# Mutational Exploration of a Nanobody Interface on a Tetratricopeptide Repeat Protein

The most distinctive residue of this site was a histidine on a helix of the target, a tetratricopeptide repeat protein from *Streptomyces*. Its side chain is both aromatic and polar, so a binder can stack against it, hydrogen-bond to it, or do both. Repeats of this family are pairs of helices that commonly serve as surfaces for binding other proteins. The binder was a nanobody. All structures and binding effects described here were computed, not measured in a laboratory, and whether any of these designs really binds is unknown.

Target sequence: MLSRHNLASALARQGEHAEAARLLQQALDDHARVLGVTHPHTLASRDSLGLALDAMGEHAEAVRLHRQTLDDRIRVLGSNHPATSTSRHILASALARMGEREEAVRLATTDPR

Starting nanobody sequence: QVQLQESGGGLVQAGGSLRLSCAVSGSIVSSYQMDWYRQAPGKQRELVASLDTDGGTLYADSVKGRFTITRDNAKNTVYLQMNSLKPEDTAVYYCHAINLEAYGEYGPEHYWGQGTQVTVSS

This is the structural model for those sequences.
Amino acid sequence: MLSRHNLASALARQGEHAEAARLLQQALDDHARVLGVTHPHTLASRDSLGLALDAMGEHAEAVRLHRQTLDDRIRVLGSNHPATSTSRHILASALARMGEREEAVRLATTDPR
Amino acid sequence: QVQLQESGGGLVQAGGSLRLSCAVSGSIVSSYQMDWYRQAPGKQRELVASLDTDGGTLYADSVKGRFTITRDNAKNTVYLQMNSLKPEDTAVYYCHAINLEAYGEYGPEHYWGQGTQVTVSS
């Protein structure tokens, strides 16, 4: 499961975001089926897919996935967990790239830690 | 291991200028979205400026036009140039780094510095 993430990371660093997104979509689907929809590896795959989509210019879909992951991490891990904080920063970055500057700043400002 | 070290804070008169530095060790600064946050006493930590890997910037409205975030890859360092400082800018300033292309078990890696105090007197 993590080997597809490592390959997708390498593809992303080479600028091959569409191939990275395809691998991450496969990993997400497999993790959700095998491990469950809120398993840490499933959530990491969803975040990673959103990052790859954002790099491809699919900003709205990236934001949607990152919101879902943030909501799930708040519910499962709590607002103060490091992974939840990471999700907030990722979502804020994606919103900024969409031109939603006010929401991006508000989201990042509400990080309690 | 990746570490962030802020410097350049201090006491300055209102209207003055400071430049904060964030030196990155253990990795290459250009691999990260680099952010500056600040936290005033009794307040939540808030985003001040962000610089993504492609050079895109984002600024809080309260600092727009006065603050500038930049990166020097040769020195592996990010800067925050703060001009026209106001007492309301008094806070501890934190450097933050996040790698949006390192997909790990818990999402992308990120790091915080220890902070540097900025105090603006009237």
């Amino acid at each position: 499961m993590l080997s597809r993430h490592n390959l997708a990371s390498a593809l992303a660093r080479q600028g091959e975001h569409a191939e990275a997104a395809r691998l991450l979509q496969q990993a997400l689907d497999d993790h959700a089926r095998v491990l469950g929809v809120t398993h840490p590896h499933t959530l990491a795959s969803r975040d990673s897919l959103g990052l790859a989509l954002d790099a491809m210019g699919e900003h709205a879909e990236a934001v949607r996935l990152h919101r879902q992951t943030l909501d799930d991490r708040i519910r499962v891990l709590g607002s103060n967990h490091p992974a939840t904080s990471t999700s907030r920063h990722i979502l804020a970055s994606a919103l900024a790239r969409m031109g939603e500057r006010e929401e991006a700043v508000r989201l990042a400002t509400t990080d309690p830690r | 291991q990746v570490q962030l070290q802020e410097s350049g804070g201090g006491l300055v008169q209102a209207g003055g200028s400071l430049r904060l530095s964030c030196a990155v060790s253990g990795s290459i600064v250009s691999s990260y979205q680099m952010d500056w946050y600040r936290q005033a006493p009794g307040k939540q930590r808030e985003l001040v400026a962000s610089l993504d890997t492609d050079g895109g910037t984002l600024y809080a409205d309260s600092v727009k036009g006065r603050f500038t975030i930049t990166r020097d890859n040769a020195k592996n360092t990010v800067y925050l140039q703060m001009n026209s400082l106001k007492p309301e800018d008094t806070a501890v300033y934190y450097c933050h780094a996040i790698n949006l292309e390192a997909y790990g078990e818990y999402g992308p890696e990120h790091y915080w510095g220890q902070g540097t105090q900025v105090t603006v007197s009237s």

Residues are numbered sequentially along each chain, not by an antibody scheme. The distinctive histidine is the target's His89. In the starting model, the binder's Tyr37, His96 and Ile98 packed against it, and Tyr37 also hydrogen-bonded to it. Elsewhere, the third binding loop (CDR3) placed Tyr103 among the target's Ala8, Ser9, Ala12, Leu24, Ser48 and Leu51, while Leu58 of the second loop (CDR2) lay against Arg101 and Val105. Each candidate below was compared with the baseline, the best design up to that point.

## 1. Y103P + Y106L

Both mutations fell in CDR3. Tyr103 filled the pocket described above, and its backbone hydrogen-bonded to the target's Ser9. Tyr106 made only slight contact with Ala44.

The Y103P + Y106L variant was predicted to be a weaker binder than the baseline, which stayed unchanged. The new side chains could not be placed reliably. Proline has no aromatic ring to fill the pocket, which may have contributed, though the two mutations were not separated.

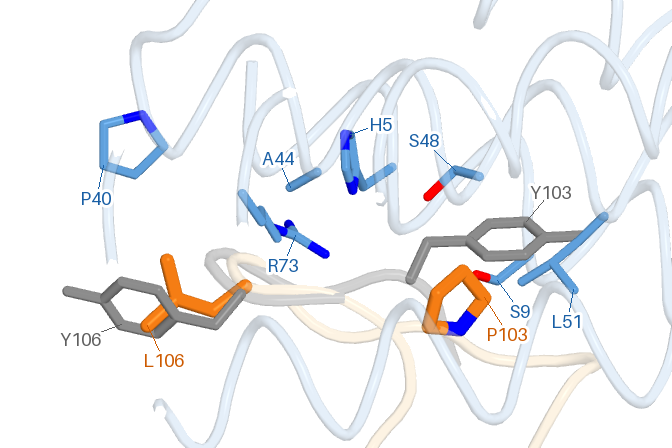
Close-up of Y103P + Y106L, with the old side chains gray, the new ones orange and target residues including Ser9, Ala44, Ser48 and Leu51 blue. Throughout, dashed lines are the polar contacts of just the one model drawn; the text goes by what most predictions agree on, which may be fewer bonds.

## 2. L100Y + G107T

Leu100, in CDR3, packed against the target's Leu51. Gly107, further along the same loop, grazed Ala44. The candidate put a larger, aromatic residue at the first position and a branched one at the second.

L100Y + G107T was predicted to render the binder far less potent, and the baseline was kept. No trustworthy placement was obtained for either new residue. Tyrosine may have been too bulky for the space leucine occupied, but threonine could equally have been responsible.

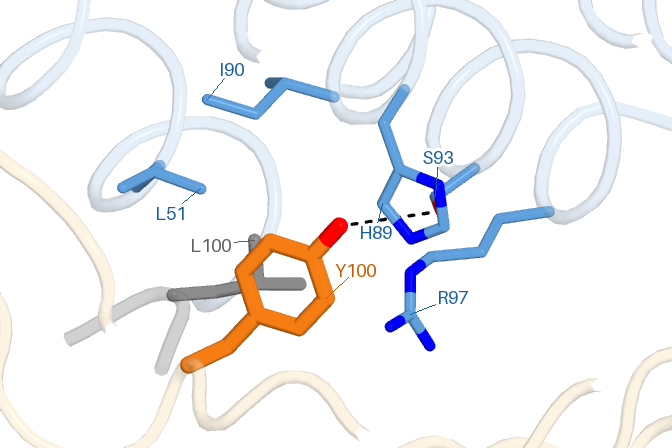
Close-up of L100Y beside the target's Leu51, His89, Ile90, Ser93 and Arg97.

## 3. L100I + A102V

Leu100 was changed again, this time to a residue of equal size but different shape. Ala102, which lightly touched the target's Ser9, became the bulkier valine.

For the L100I + A102V variant, predicted affinity fell relative to the baseline, which was retained. The model did not settle on a dependable pose. The altered shape at position 100 may have packed less well, but the added bulk at position 102 was an equally open explanation.

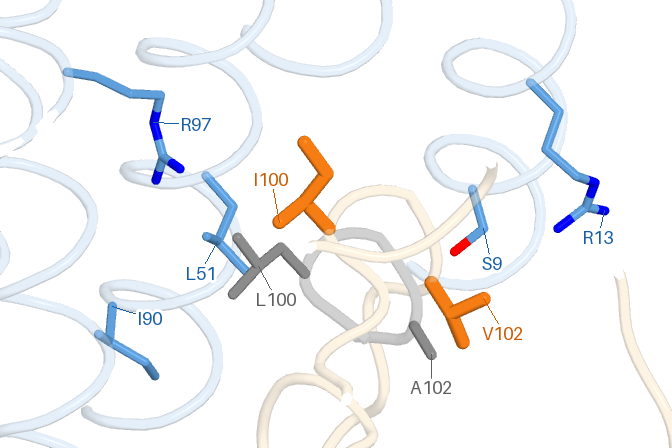
Close-up of L100I + A102V near the target's Ser9, Arg13, Leu51, Ile90 and Arg97.

## 4. L58F + I98S

Leu58, in CDR2, packed against the target's Arg101 and Val105. Ile98, in CDR3, packed against His89 and Ile90. The candidate enlarged the first side chain and made the second small and polar.

Binding with L58F + I98S was predicted to worsen, so neither mutation was carried forward. The new contacts could not be read with any certainty. Serine offers much less nonpolar surface than isoleucine, a plausible cause, although the effect of phenylalanine was not isolated.

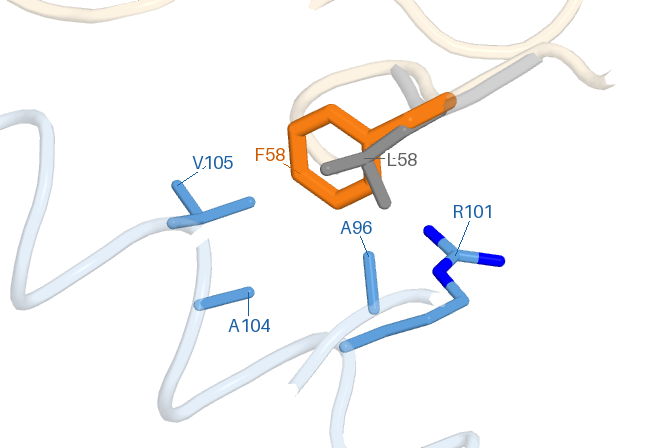
Close-up of L58F, laid onto the earlier design's pose, near the target's Ala96, Arg101, Ala104 and Val105.

## 5. I98V + A102V

Ile98 still packed against His89 and Ile90, and Ala102 still brushed Ser9. Here, both became valine, which shortened one side chain and enlarged the other.

Binding strength for the I98V + A102V variant was predicted to be lower than for the baseline, which remained in place. Again, the interface was not modelled reliably. Valine's smaller nonpolar surface at position 98 may have cost some packing, but the two changes could not be told apart.

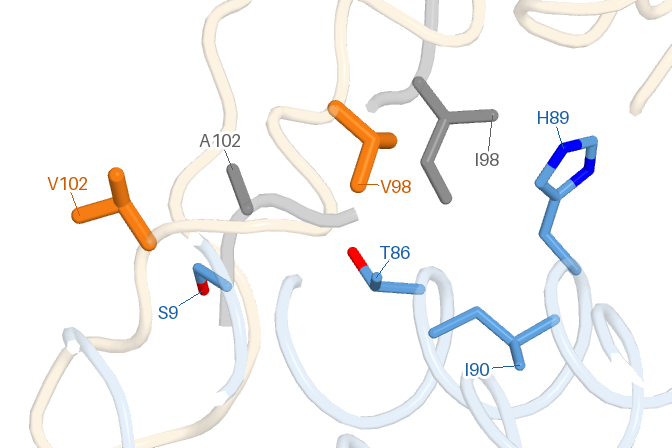
Close-up of I98V + A102V near the target's Ser9, Thr86, His89 and Ile90.

## 6. L100W + Y106T

Leu100 packed against the target's Leu51, and Tyr106 only skimmed Ala44. The candidate placed a large aromatic residue at position 100 and a small polar one at position 106.

The L100W + Y106T variant was predicted to be a weaker binder than the baseline, which did not change. Neither new side chain had a placement worth interpreting. Tryptophan's size was one possible reason, with the contribution of threonine unresolved.

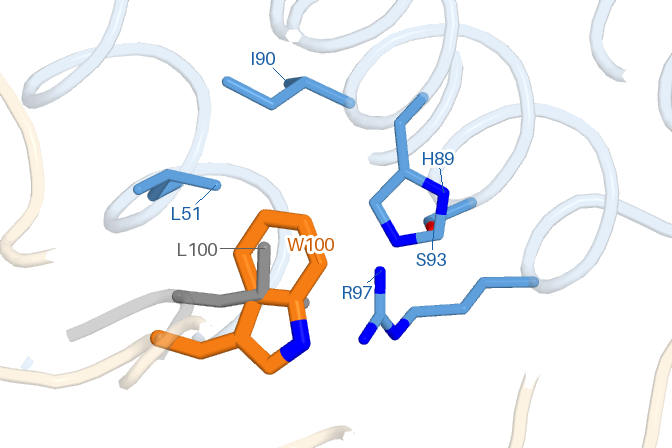
Close-up of L100W near the target's Leu51, His89, Ile90, Ser93 and Arg97.

## 7. A102T + Y103L

These neighbouring CDR3 residues differed greatly in their contacts. Ala102 barely met Ser9, whereas Tyr103 packed against Ala8, Ser9, Ala12, Leu24, Ser48 and Leu51, with a backbone hydrogen bond to Ser9.

A102T + Y103L was predicted to render the binder less potent, and the baseline stood. The resulting pose was too uncertain to describe. Leucine is nonpolar but lacks tyrosine's ring, which may have left the pocket less well filled.

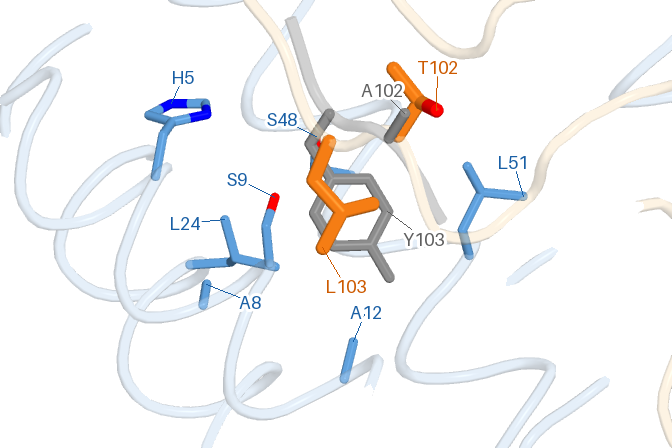
Close-up of A102T + Y103L near target residues including His5, Ser9, Ala12, Leu24 and Leu51.

## 8. Y103L

This candidate made the leucine mutation alone, in the same pocket and with the same starting contacts at Tyr103.

For the Y103L variant, predicted affinity fell relative to the baseline, which was kept. No reliable new contacts were available. Because nothing else had changed, the loss could be assigned to this substitution, and the missing aromatic ring was the likeliest reason.

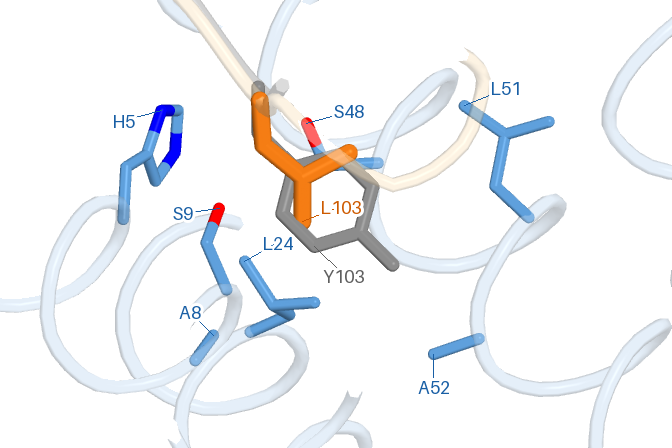
Close-up of Y103L near target residues including His5, Ser9, Leu24, Ser48 and Leu51.

## 9. A102D + G104P

The two residues flanking Tyr103 were changed. Ala102 lightly touched the target's Ser9, and Gly104 lightly touched His5 and Ala44. The mutations introduced a negative charge and a rigid proline.

Binding with A102D + G104P was predicted to improve, and both mutations entered the new baseline. Asp102 formed a salt bridge with the target's Arg13. Pro104 still made only light contact, now with Ser48 as well, while the backbone of Tyr103 gained a hydrogen bond to His5. The opposite charges of Asp102 and Arg13 offered a likely reason, but the proline's share was unknown.

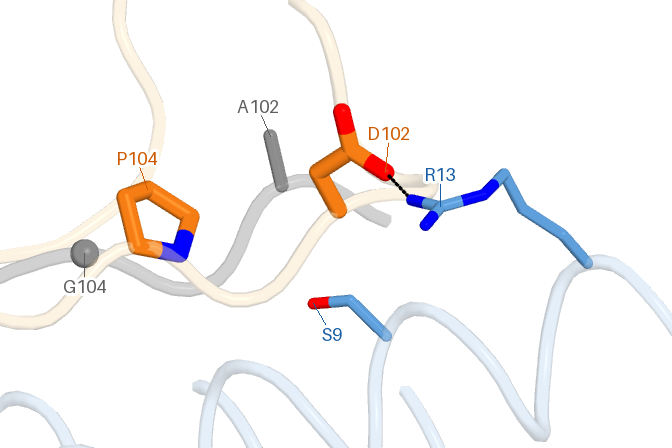
Close-up of A102D + G104P near the target's Ser9 and Arg13.

## 10. L100H + E105L

Leu100 packed against Leu51. Glu105, also in CDR3, lay in light contact with the target's His5, His41 and Ala44. The candidate made the first position polar and the second nonpolar.

Binding strength for the L100H + E105L variant was predicted to be lower than for the baseline, so the earlier design was retained. His100 still packed against Leu51, and Leu105 packed against Leu2, His5 and His41. Since contacts were kept or gained, they did not explain the loss.

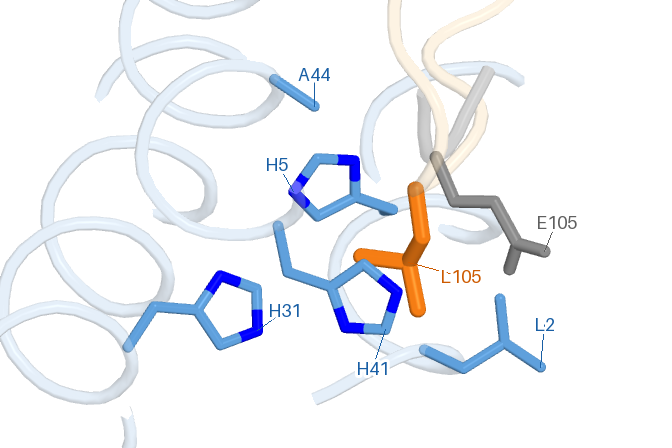
Close-up of E105L near the target's Leu2, His5, His31, His41 and Ala44.

## 11. L100W

Tryptophan was tried at position 100 by itself, replacing the leucine that packed against the target's Leu51.

The L100W variant was predicted to be a far weaker binder than the baseline, which was left as it was. The model gave no dependable position for the new ring. With no second mutation to share the blame, tryptophan's bulk was the likeliest problem.

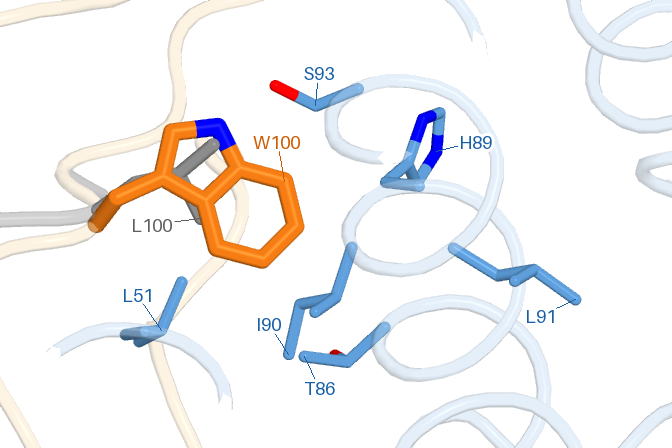
Close-up of L100W, laid onto the earlier design's pose, near target residues including Leu51, His89, Ile90 and Ser93.

## 12. Q33N

Gln33, in the first binding loop (CDR1), hydrogen-bonded to the target's Ser93. Asparagine carries the same amide group on a shorter side chain.

Q33N was predicted to render the binder more potent, and it was carried forward into the new baseline. Asn33 kept the hydrogen bond to Ser93. The gain belonged to this mutation alone, but the unchanged contact did not explain it.

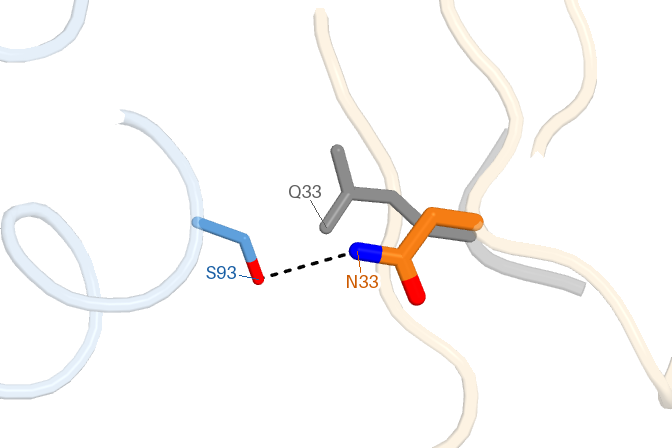
Close-up of Q33N near the target's Ser93.

## 13. D54W + Y103W

Asp54, in CDR2, formed a salt bridge with the target's Arg97. Tyr103 filled its pocket, now also touching Ala52, with backbone hydrogen bonds to His5 and Ser9. Both residues became tryptophan.

For the D54W + Y103W variant, predicted affinity fell far below that of the baseline, which was kept. The new arrangement could not be modelled reliably. Tryptophan cannot replace aspartate's charge opposite Arg97, which may have contributed, as may the larger ring at position 103.

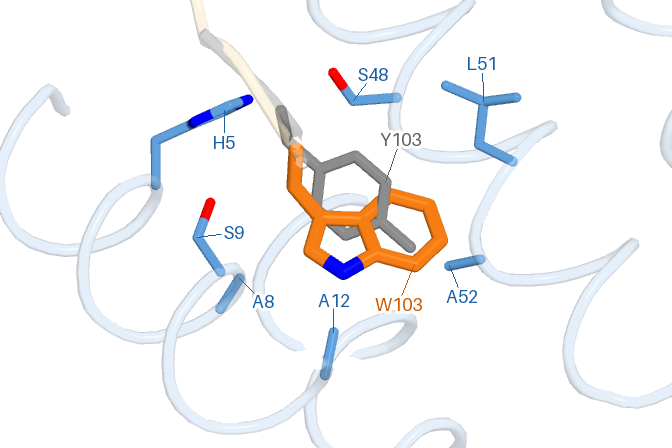
Close-up of Y103W near target residues including His5, Ser9, Ala12, Ser48 and Leu51.

## 14. L100G + Y106F

Leu100 packed against Leu51 and Ile90, and Tyr106 packed against the target's His41. The candidate removed the first side chain and took only the hydroxyl from the second.

Binding with L100G + Y106F was predicted to worsen, and the baseline held its place. Gly100 kept only a faint contact with Leu51, while Phe106 still packed against His41. Asp102 also exchanged its salt bridge with Arg13 for a hydrogen bond to Ser9. The lost nonpolar surface at position 100 was a likely contributor.

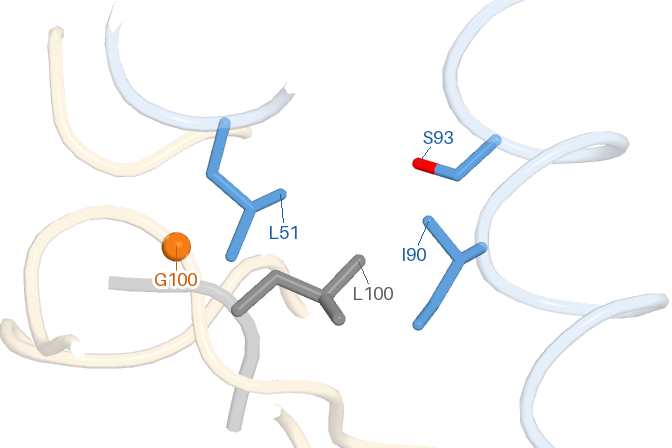
Close-up of L100G near the target's Leu51, Ile90 and Ser93.

## 15. Y103T

Tyr103 was replaced alone, by a small polar residue. It had packed against Ala8, Ser9, Ala12, Leu24, Ser48, Leu51 and Ala52, and its backbone had hydrogen-bonded to His5 and Ser9.

Binding strength for the Y103T variant was predicted to be far lower than for the baseline, which was not altered. No credible set of replacement contacts emerged. Threonine is much smaller than tyrosine and has no ring, so it probably left the pocket poorly filled.

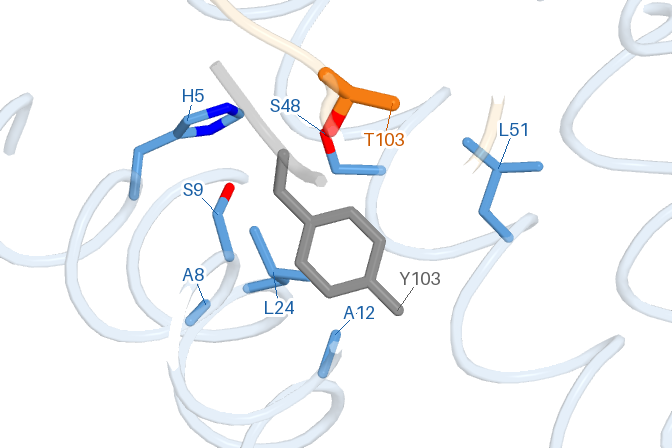
Close-up of Y103T near target residues including His5, Ser9, Ala12, Leu24 and Leu51.

## 16. D35T + H96Y

Both mutations faced the target's His89. Asp35, in CDR1, only just reached it, while His96, in CDR3, packed against it. The candidate replaced a charged residue with a neutral one and one aromatic ring with a larger one.

The D35T + H96Y variant was predicted to be a far stronger binder than the baseline, and both mutations were carried forward. Thr35 and Tyr96 each packed against His89, although Pro108 lost its packing on Thr86. Greater nonpolar and aromatic contact with His89 may explain the gain, but the pair could not be divided.

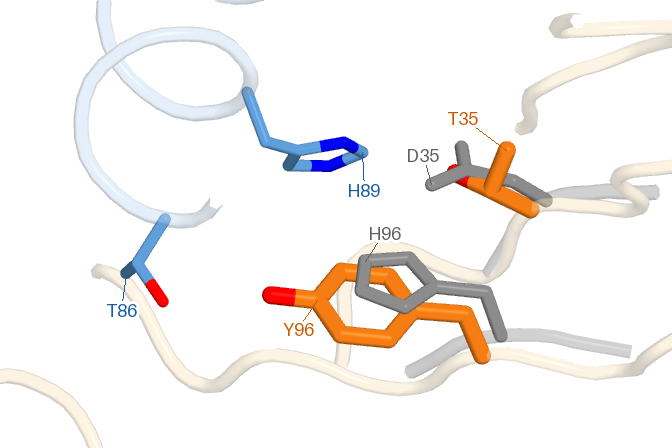
Close-up of D35T + H96Y near the target's Thr86 and His89.

## 17. D102N

Asp102 formed a salt bridge with the target's Arg13. Asparagine is nearly the same size but uncharged, so this candidate tested the charge almost in isolation.

D102N was predicted to render the binder less potent, and aspartate stayed in the baseline. Asn102 made only slight contact with Ser9 and Leu51. Loss of the charge pairing with Arg13 was the likely reason.

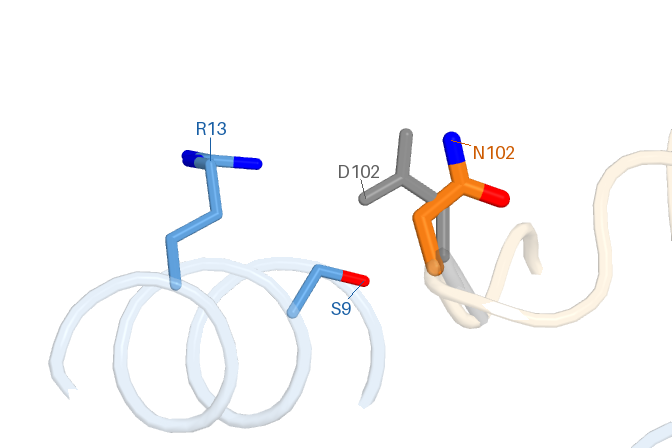
Close-up of D102N near the target's Ser9 and Arg13.

## 18. Y106G + H110P

Two lightly engaged CDR3 residues were changed: Tyr106, which grazed Ala44, and His110, which grazed Thr86.

For the Y106G + H110P variant, predicted affinity rose relative to the baseline, and both mutations were adopted. Gly106 and Pro110 kept the same faint contacts. Elsewhere, Asn33 shifted its hydrogen bond from Ser93 to His89, the backbone of Pro104 gained one to His5, and Ile98 no longer packed against His89. These mixed changes did not clearly explain the gain, nor did they show which mutation produced it.

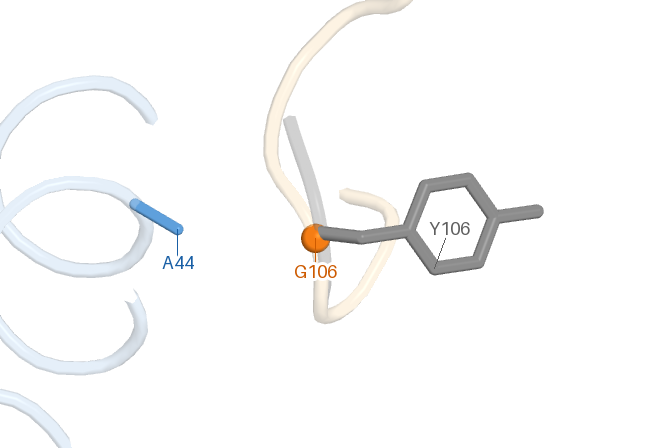
Close-up of Y106G near the target's Ala44.

## The final design

The overall best was this last candidate, predicted to bind far more strongly than the starting nanobody. It combined Q33N, D35T, H96Y, A102D, G104P, Y106G and H110P.

Final nanobody sequence: QVQLQESGGGLVQAGGSLRLSCAVSGSIVSSYNMTWYRQAPGKQRELVASLDTDGGTLYADSVKGRFTITRDNAKNTVYLQMNSLKPEDTAVYYCYAINLEDYPEGGPEPYWGQGTQVTVSS

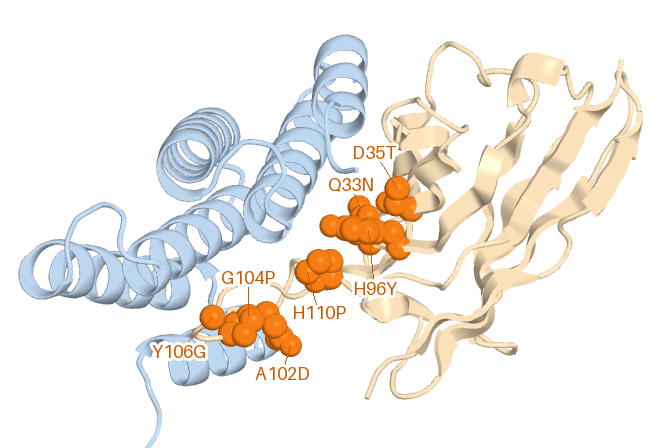
The whole final complex, with the target pale blue, the binder pale orange and the side chains that differ from the start shown as orange spheres.

## What this target wants from a binder

The predictions favored a tyrosine at position 103 above all. It packed into the pocket lined by Ala8, Ser9, Ala12, Leu24, Ser48, Leu51 and Ala52. Leucine and threonine each weakened predicted binding when tested alone, and proline and tryptophan did so in combinations. The position appeared to need an aromatic ring of the right size.

Position 100 favored leucine, against the target's Leu51. Tryptophan alone was predicted to be far worse, and tyrosine, isoleucine, histidine and glycine all appeared in weaker pairs. Isoleucine at position 98 and leucine at position 58 were also best left alone, though with less certainty, since their replacements were tested only in pairs.

Position 102 favored a negative charge facing Arg13. Aspartate arrived together with G104P, but its loss to asparagine was tested alone and weakened predicted binding. Arg97 similarly met an acidic partner, Asp52 in the final model, and the pair that removed Asp54 fared far worse.

Around His89, the predictions favored threonine at position 35 and tyrosine at position 96, as a pair, with asparagine at position 33. At the loop's edge, glycine at 106 and proline at 110 were favored together, while their separate effects remained unknown. The main things to avoid were a small or ringless residue at 103, a bulky ring at 100 and the loss of acidic side chains facing the target's arginines.